# Computed sequence variation in an 81-residue minibinder against a PilZ domain-containing protein

The most distinctive feature of this site is a tyrosine near the start of the target's chain, set in a stretch crowded with arginines. The target is a PilZ domain-containing protein from Nitrospirota. Every structure and outcome below was computed with a structure prediction model; no assay measured binding.

Target sequence: MERRYSERIKTGYKTEILYGNDTYTGVVENISASGVNVLTDELAPGFRFRPDDPIELKFQSRTEETVLLKCTIMWTTTIPPQNVRHRIGMEIIDQPWEKFKIL

Starting minibinder sequence: MRRMTVEEIIEFAEEIVEEFEYALENPDEPDESDLGDFRLDLSILERHIRRFGSDEFSGIPPVVEEIAERLEELIEEFQRQ

A model of the two together, with the target as the first chain:
């Protein structure tokens, strides 16, 4: 069955999150051909991701291939009550179908 | 960044509507992460629709606008559950 644009694969990949000049960590919650949702580890209080900023994810696939997703932040929110973990919705902008095949 | 074609936008929108209608018809209690997934898909769709509106050779096809309006209505309905 061909994968559809909106079909999401629930994952648990630990990922590096490359944003600005810094690297953070988190978990890839799910991926589709067009987008990816990430939950960060705890970050500094008051830290913010900005919508429309470029952001990249780097993680190992189940076959030990390094996956680099070039994305744009579409929306973000913090997780109560401490608001130090962030949920980030991202659009995949570089070769989304080719990347999706190896997940 | 690659621009989706009108046909791809229609297909994506139809897939989102289909999945959303399925969720509404099956009385599972979707969690907040499922709503986030729909928000992301809609945001991506709207971004691609806006690119058609900024293209000097084309406007937004009426069928695409109708699909986007329907998705917004379905999301509002979903949030009321």

The tyrosine is the target's Y5, flanked by R3, R4 and R8. In the starting model, the binder's helix 1 lay against this segment through E8, E11, F12 and E15. Its helix 2 crossed the target's strands, with L40 over G35, M74, W75, G89 and M90, and with D37, D41, I44, R47 and H48 around it. Each variant below was compared with the best design so far, which at first was this starting sequence.

## L40F

Relative to the best design so far, L40F was predicted to weaken the association with the target. L40, in the middle of helix 2, had packed against the target's G35, M74, W75, G89 and M90. With phenylalanine there, the model gave no reliable placement of the binder, so no new contacts can be described. The larger aromatic ring may have been too bulky for this surface. L40 was kept.

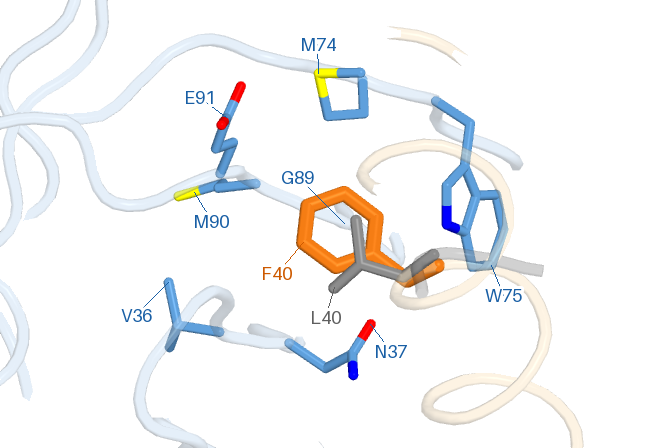
Close-up of L40F laid onto the earlier design's pose, near target residues V36, N37, M74, W75, G89, M90 and E91; the old side chain is gray, the new one orange and the target's residues blue. Dashes in these pictures mark polar contacts in a single prediction; a bond that most other predictions lack is treated as absent in the text.

## E8V/D37L

E8V/D37L — predicted call: no difference. E8, on helix 1, had hydrogen-bonded to and packed on the target's Y5; valine kept only the packing. D37, at the start of helix 2, had formed a salt bridge with the target's R8 and hydrogen bonds to N30 and N37; leucine packed on R8 and N30 instead. Binder residues M4 and E15 lost packing on Y5, while E32 gained a salt bridge with the target's R87. Nonpolar packing may have offset the lost polar contacts. Neither replacement was carried forward.

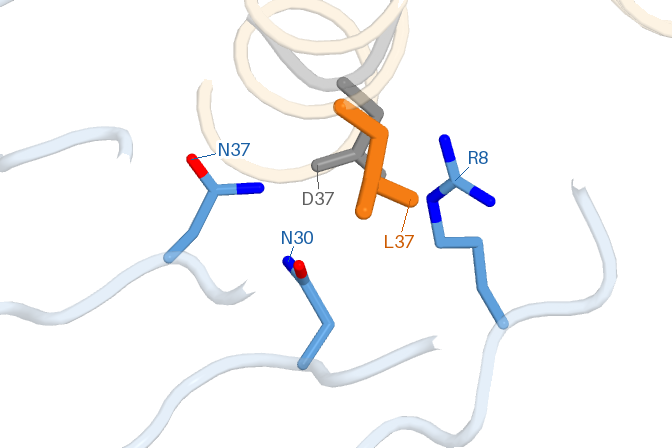
Close-up of D37L near target residues R8, N30 and N37.

## E8R/E11F/D41E

E8R/E11F/D41E against the target: unfavorable, by prediction. E8 and E11 had both contacted the target's Y5 from helix 1, and D41 on helix 2 had paired with R8. The variant had no dependable predicted pose, so the fate of each contact is unknown. E8R placed a positive charge near an arginine-rich segment, a plausible source of repulsion, but the three replacements were not separated. All three original residues stayed.

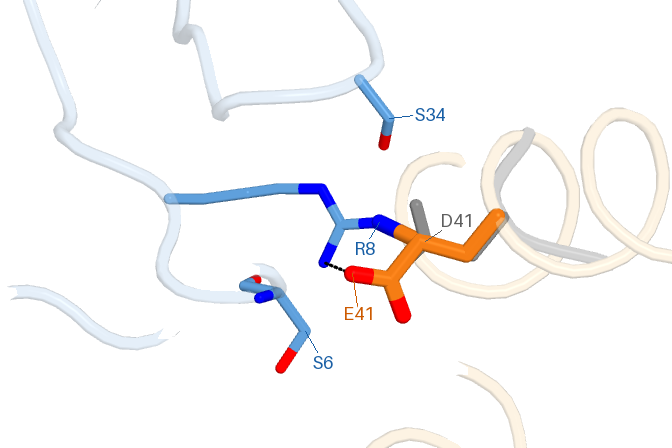
Close-up of D41E near target residues S6, R8 and S34.

## E11T

For binding to the target, E11T was predicted to be neutral. E11 had packed on the target's Y5 from helix 1, and the shorter threonine still did. That retained contact may be why little changed. The best design so far kept E11.

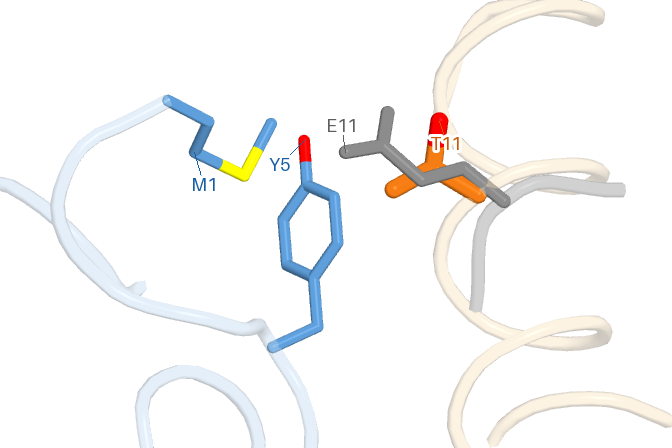
Close-up of E11T near target residues M1 and Y5.

## E18Y/R39L/L40T

Relative to the best design so far, E18Y/R39L/L40T was predicted to strengthen the association with the target. On helix 1, E18 had paired with the target's R4; Y18 packed on M1 instead. On helix 2, R39 had made no steady contact, whereas L39 packed on W75. T40 gave up much of the leucine's packing but hydrogen-bonded to N37 and W75 and still packed on G89. Elsewhere, the hydrogen bond from E8 to Y5 and the salt bridge from R47 to D52 were lost. A small, polar side chain at position 40 may suit this mixed surface, though the gain belongs to the set. All three replacements were carried forward.

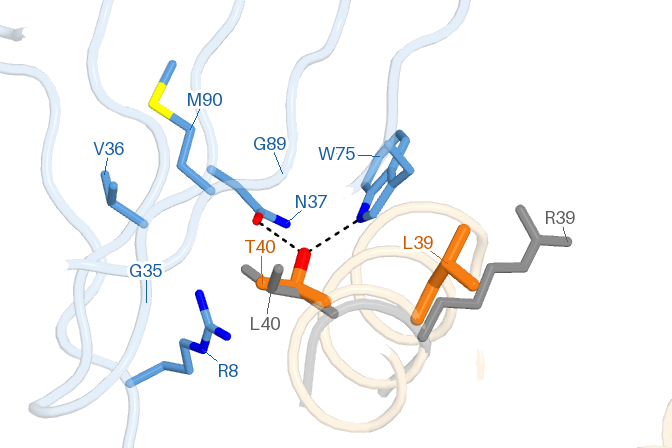
Close-up of R39L and L40T near target residues R8, G35, V36, N37, W75, G89 and M90.

## Y18N/D37L/I44M/H48Y

Y18N/D37L/I44M/H48Y — predicted call: worse. N18 lost the packing on the target's M1. L37 packed on R8 and N30 but no longer hydrogen-bonded to N30 and N37. M44 kept the isoleucine's contacts with S34, M74 and E91 and added G35, while Y48 kept the hydrogen bond to E91 and packed on it. Binder residues D34 and G36 also gained polar contacts, with K10 and N37. Against this, E11 and E15 lost contacts with Y5. Weaker engagement of that tyrosine may have outweighed the gains; no single replacement can be blamed. None was kept.

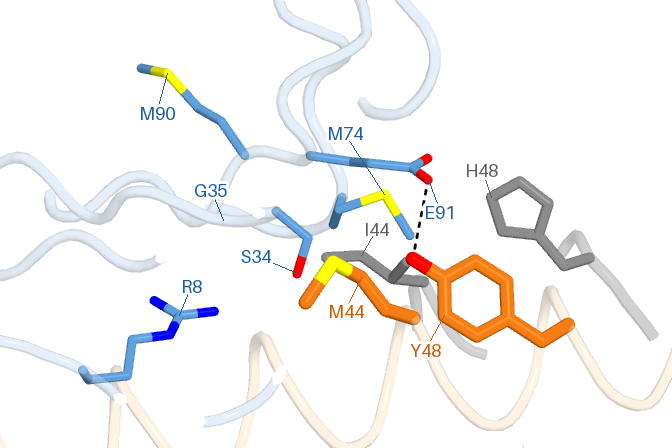
Close-up of I44M and H48Y near target residues R8, S34, G35, M74, M90 and E91.

## R47Y

R47Y against the target: strongly unfavorable, by prediction. R47, toward the end of helix 2, had packed on the target's M74 and formed a salt bridge with E91. With tyrosine, the model could not settle on a credible pose. A bulky aromatic side chain may not fit here. R47 remained.

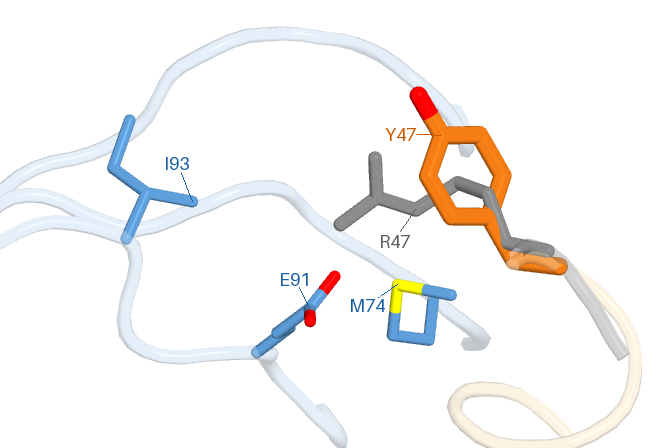
Close-up of R47Y near target residues M74, E91 and I93.

## E15D/E19K/L39V

For binding to the target, E15D/E19K/L39V was predicted to be highly detrimental. E15, on helix 1, had packed on the target's R3 and Y5 and hydrogen-bonded to S6 and to the backbone of R4, Y5 and S6. E19 had only grazed R3 and S6, and L39 on helix 2 had packed on W75. No trustworthy pose emerged for the variant. Aspartate keeps the charge of glutamate but is shorter, which may have cost it reach; K19 and V39 could also have contributed. All three replacements were dropped.

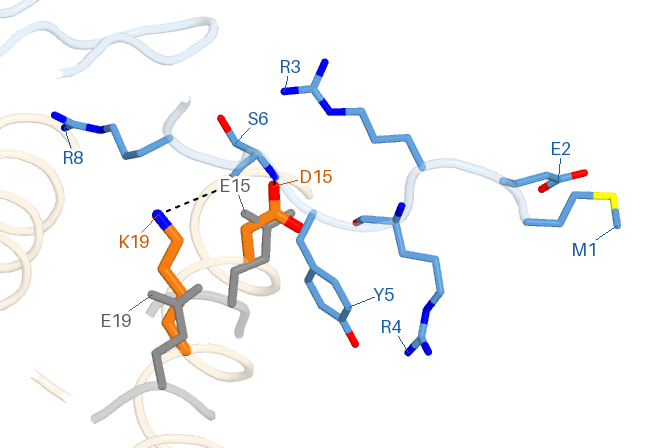
Close-up of E15D and E19K near target residues M1, E2, R3, R4, Y5, S6 and R8.

## E15A

Relative to the best design so far, E15A was predicted to weaken the association with the target. Here position 15 changed alone. Alanine lost the glutamate's packing on R3 and Y5 and its hydrogen bonds to the 4–6 segment, leaving a marginal contact with S6. M4 and E8 of the binder also lost packing on Y5. Alanine's side chain cannot hydrogen-bond or carry charge, which probably explains much of the loss. E15 stayed.

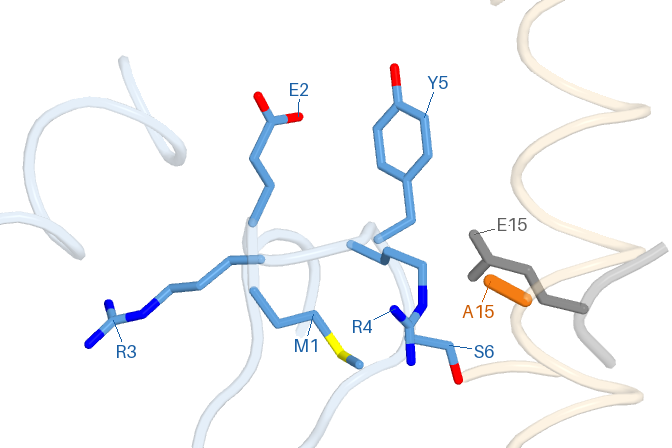
Close-up of E15A near target residues M1, E2, R3, R4, Y5 and S6.

## S33G/D37A

S33G/D37A — predicted call: better. At the start of helix 2, S33 had made only a slight contact with the target's R87; G33 made a hydrogen bond to N30 through its backbone. A37 lost the aspartate's hydrogen bonds to N30 and N37 but still packed on R8. Nearby, E32 paired with R87, D34 paired with K10, and the backbone of G36 hydrogen-bonded to N37. These new polar contacts may have outweighed those lost, but the two replacements were not tested apart. Both were carried forward.

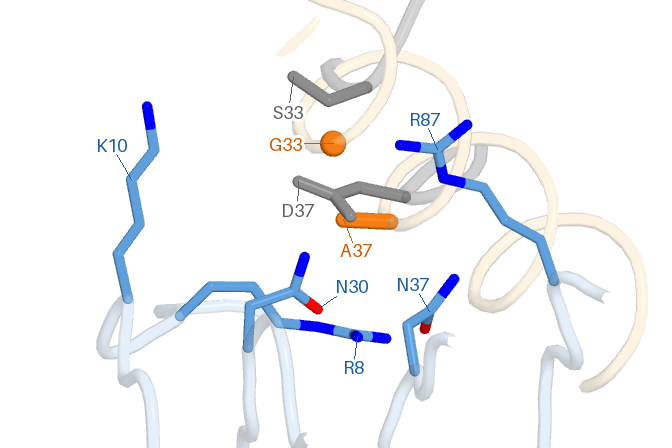
Close-up of S33G and D37A near target residues R8, K10, N30, N37 and R87.

## D41Q

D41Q against the target: unfavorable, by prediction. D41, on helix 2, had formed a salt bridge with the target's R8. Q41 instead packed on S6 and hydrogen-bonded to its backbone. E19 and D34 of the binder took up salt bridges with R8, while F12 lost packing on S6. Neutral glutamine cannot replace the aspartate's charge pairing, a likely part of the loss. D41 was retained.

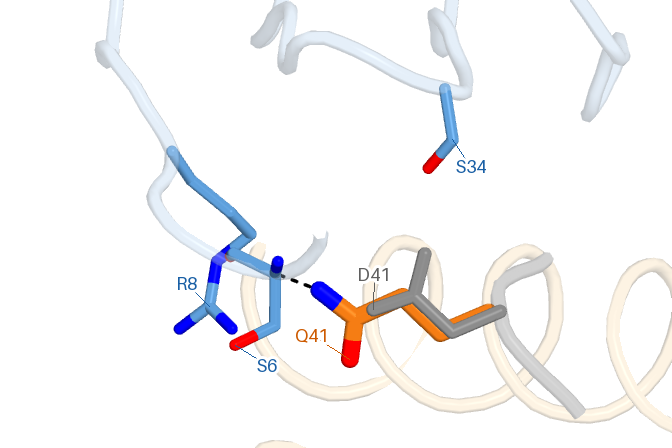
Close-up of D41Q near target residues S6, R8 and S34.

## E19H/E32D/D34W/R47G

For binding to the target, E19H/E32D/D34W/R47G was predicted to be neutral. H19 packed on and hydrogen-bonded to the target's S6, where E19 had made only slight contact. D32 nearly lost touch with R87, W34 lost the salt bridge with K10, and G47 lost both the salt bridge with D52 and the packing on M74. R51 of the binder gained a salt bridge with E91. Gains and losses may have balanced. None of the four was kept.

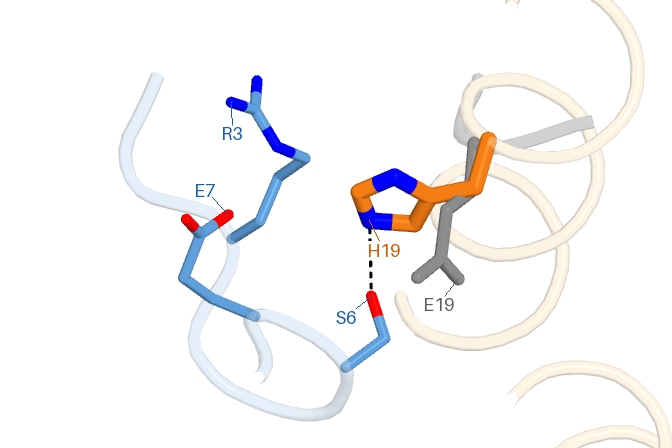
Close-up of E19H near target residues R3, S6 and E7.

## F78K

Relative to the best design so far, F78K was predicted to strengthen the association with the target. Position 78 lies on helix 3 and made no steady target contact with either side chain. The contacts therefore do not explain the result. K78 was carried forward.

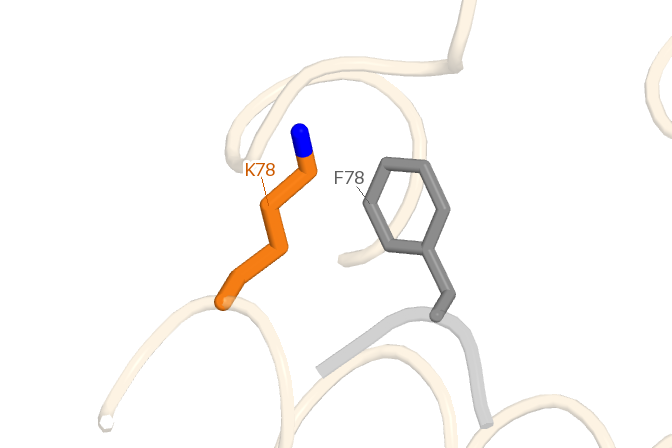
Close-up of F78K, with the old binder laid onto the new pose and no target residue close enough to be drawn.

## E7A/G36A/S58D/V64L

E7A/G36A/S58D/V64L — predicted call: better. Only position 36, on helix 2, touched the target: A36 kept the backbone hydrogen bond to N37 and added packing on W75. E7 on helix 1, S58 in a loop and V64 on helix 3 had no steady target contacts before or after replacement. Elsewhere, F12 gained packing on S34, and R47 exchanged its salt bridge with E91 for one with D52. Alanine's added methyl group may have helped, but the credit remains shared. All four replacements were carried forward.

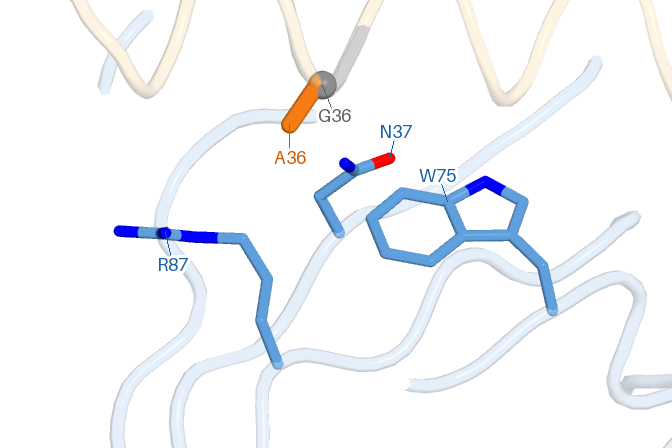
Close-up of G36A near target residues N37, W75 and R87.

## Y22F

Y22F against the target: no effect, by prediction. Y22, on helix 1, made no steady target contact, and neither did F22. Removing a hydroxyl group away from the interface would be expected to matter little. Y22 was kept.

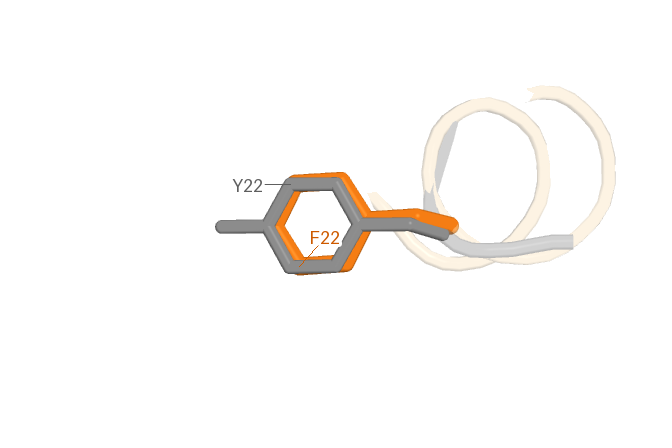
Close-up of Y22F, with no target residue close enough to be drawn.

## I44T

For binding to the target, I44T was predicted to be neutral. I44, on helix 2, had packed on the target's S34, M74 and E91; T44 kept only E91. T40 gained packing on M90, which may have compensated in part. I44 stayed.

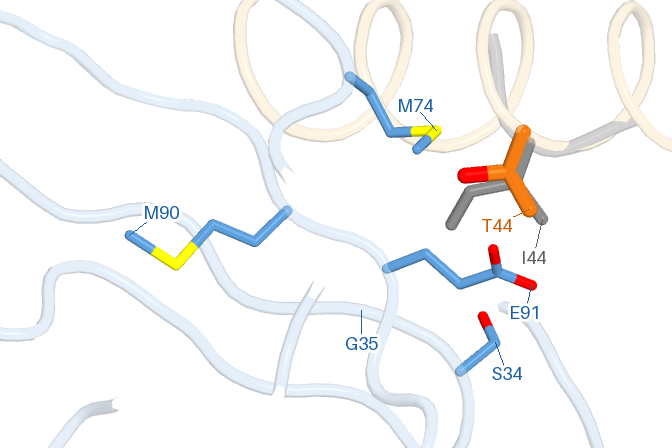
Close-up of I44T near target residues S34, G35, M74, M90 and E91.

## E8I/E11A/E15D/G33R

Relative to the best design so far, E8I/E11A/E15D/G33R was predicted to weaken the association with the target greatly. I8 still packed on the target's Y5, but A11 lost both that packing and a salt bridge with R4. D15 was left with slight contacts to R4 and S6 in place of the glutamate's many. R33 kept the backbone hydrogen bond to N30 and packed on E29. The pose shifted, and M4, F12 and Y18 lost contacts too. Losing acidic reach toward the arginine-rich segment may have mattered most, but the four replacements were not separated. None was kept.

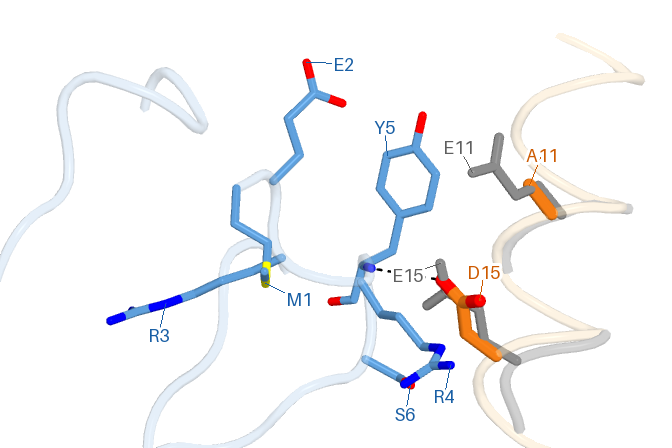
Close-up of E11A and E15D near target residues M1, E2, R3, R4, Y5 and S6.

## Overall best design

The overall best was the design carrying E7A/E18Y/S33G/G36A/D37A/R39L/L40T/S58D/V64L/F78K. It was predicted to bind far better than the starting sequence, with a confident modelled interface.

Final minibinder sequence: MRRMTVAEIIEFAEEIVYEFEYALENPDEPDEGDLAAFLTDLSILERHIRRFGSDEFDGIPPVLEEIAERLEELIEEKQRQ

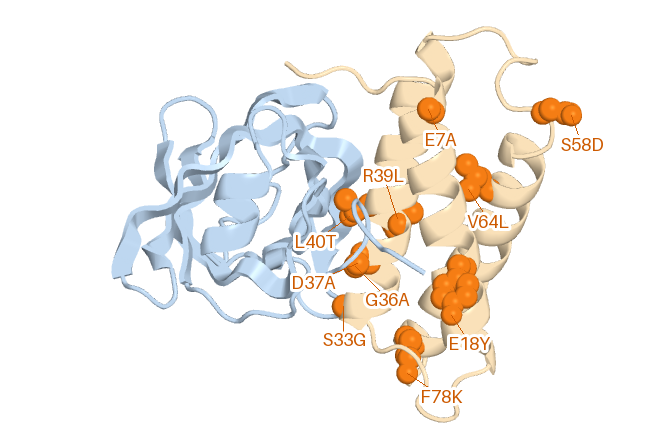
The whole final complex, with the target pale blue, the binder pale orange and the side chains that differ from the start shown as orange spheres.

## What this target wants from a binder

On helix 1, the predictions favor an acidic face against the target's R3, R4, Y5 and S6. E15 has the clearest support: alanine alone was worse, and both sets containing aspartate were far worse, so charge without glutamate's length may not suffice. Positions 8 and 11 looked more tolerant, since E11T alone and E8V in a pair changed little. Positive charge facing the arginines is best avoided, although E8R and E19K were tested only in company.

On helix 2, the predictions favor aspartate at 41, opposite the target's R8; glutamine alone was worse, and glutamate failed only within a set. Position 40 appears to want a small, polar side chain such as threonine, and phenylalanine should be avoided. Leucine at 39 and alanine at 36 both packed on W75, but each arrived in a successful set. Aspartate at 37 seems dispensable: alanine belonged to a winning pair, while leucine gave mixed results in sets. Position 44 tolerated threonine. At 47, tyrosine should be avoided; arginine can pair with D52 or E91, yet glycine was tolerated within a set, so that pairing may not be essential.

Finally, F78K shows that a position away from the interface can alter a prediction for reasons the contacts do not reveal.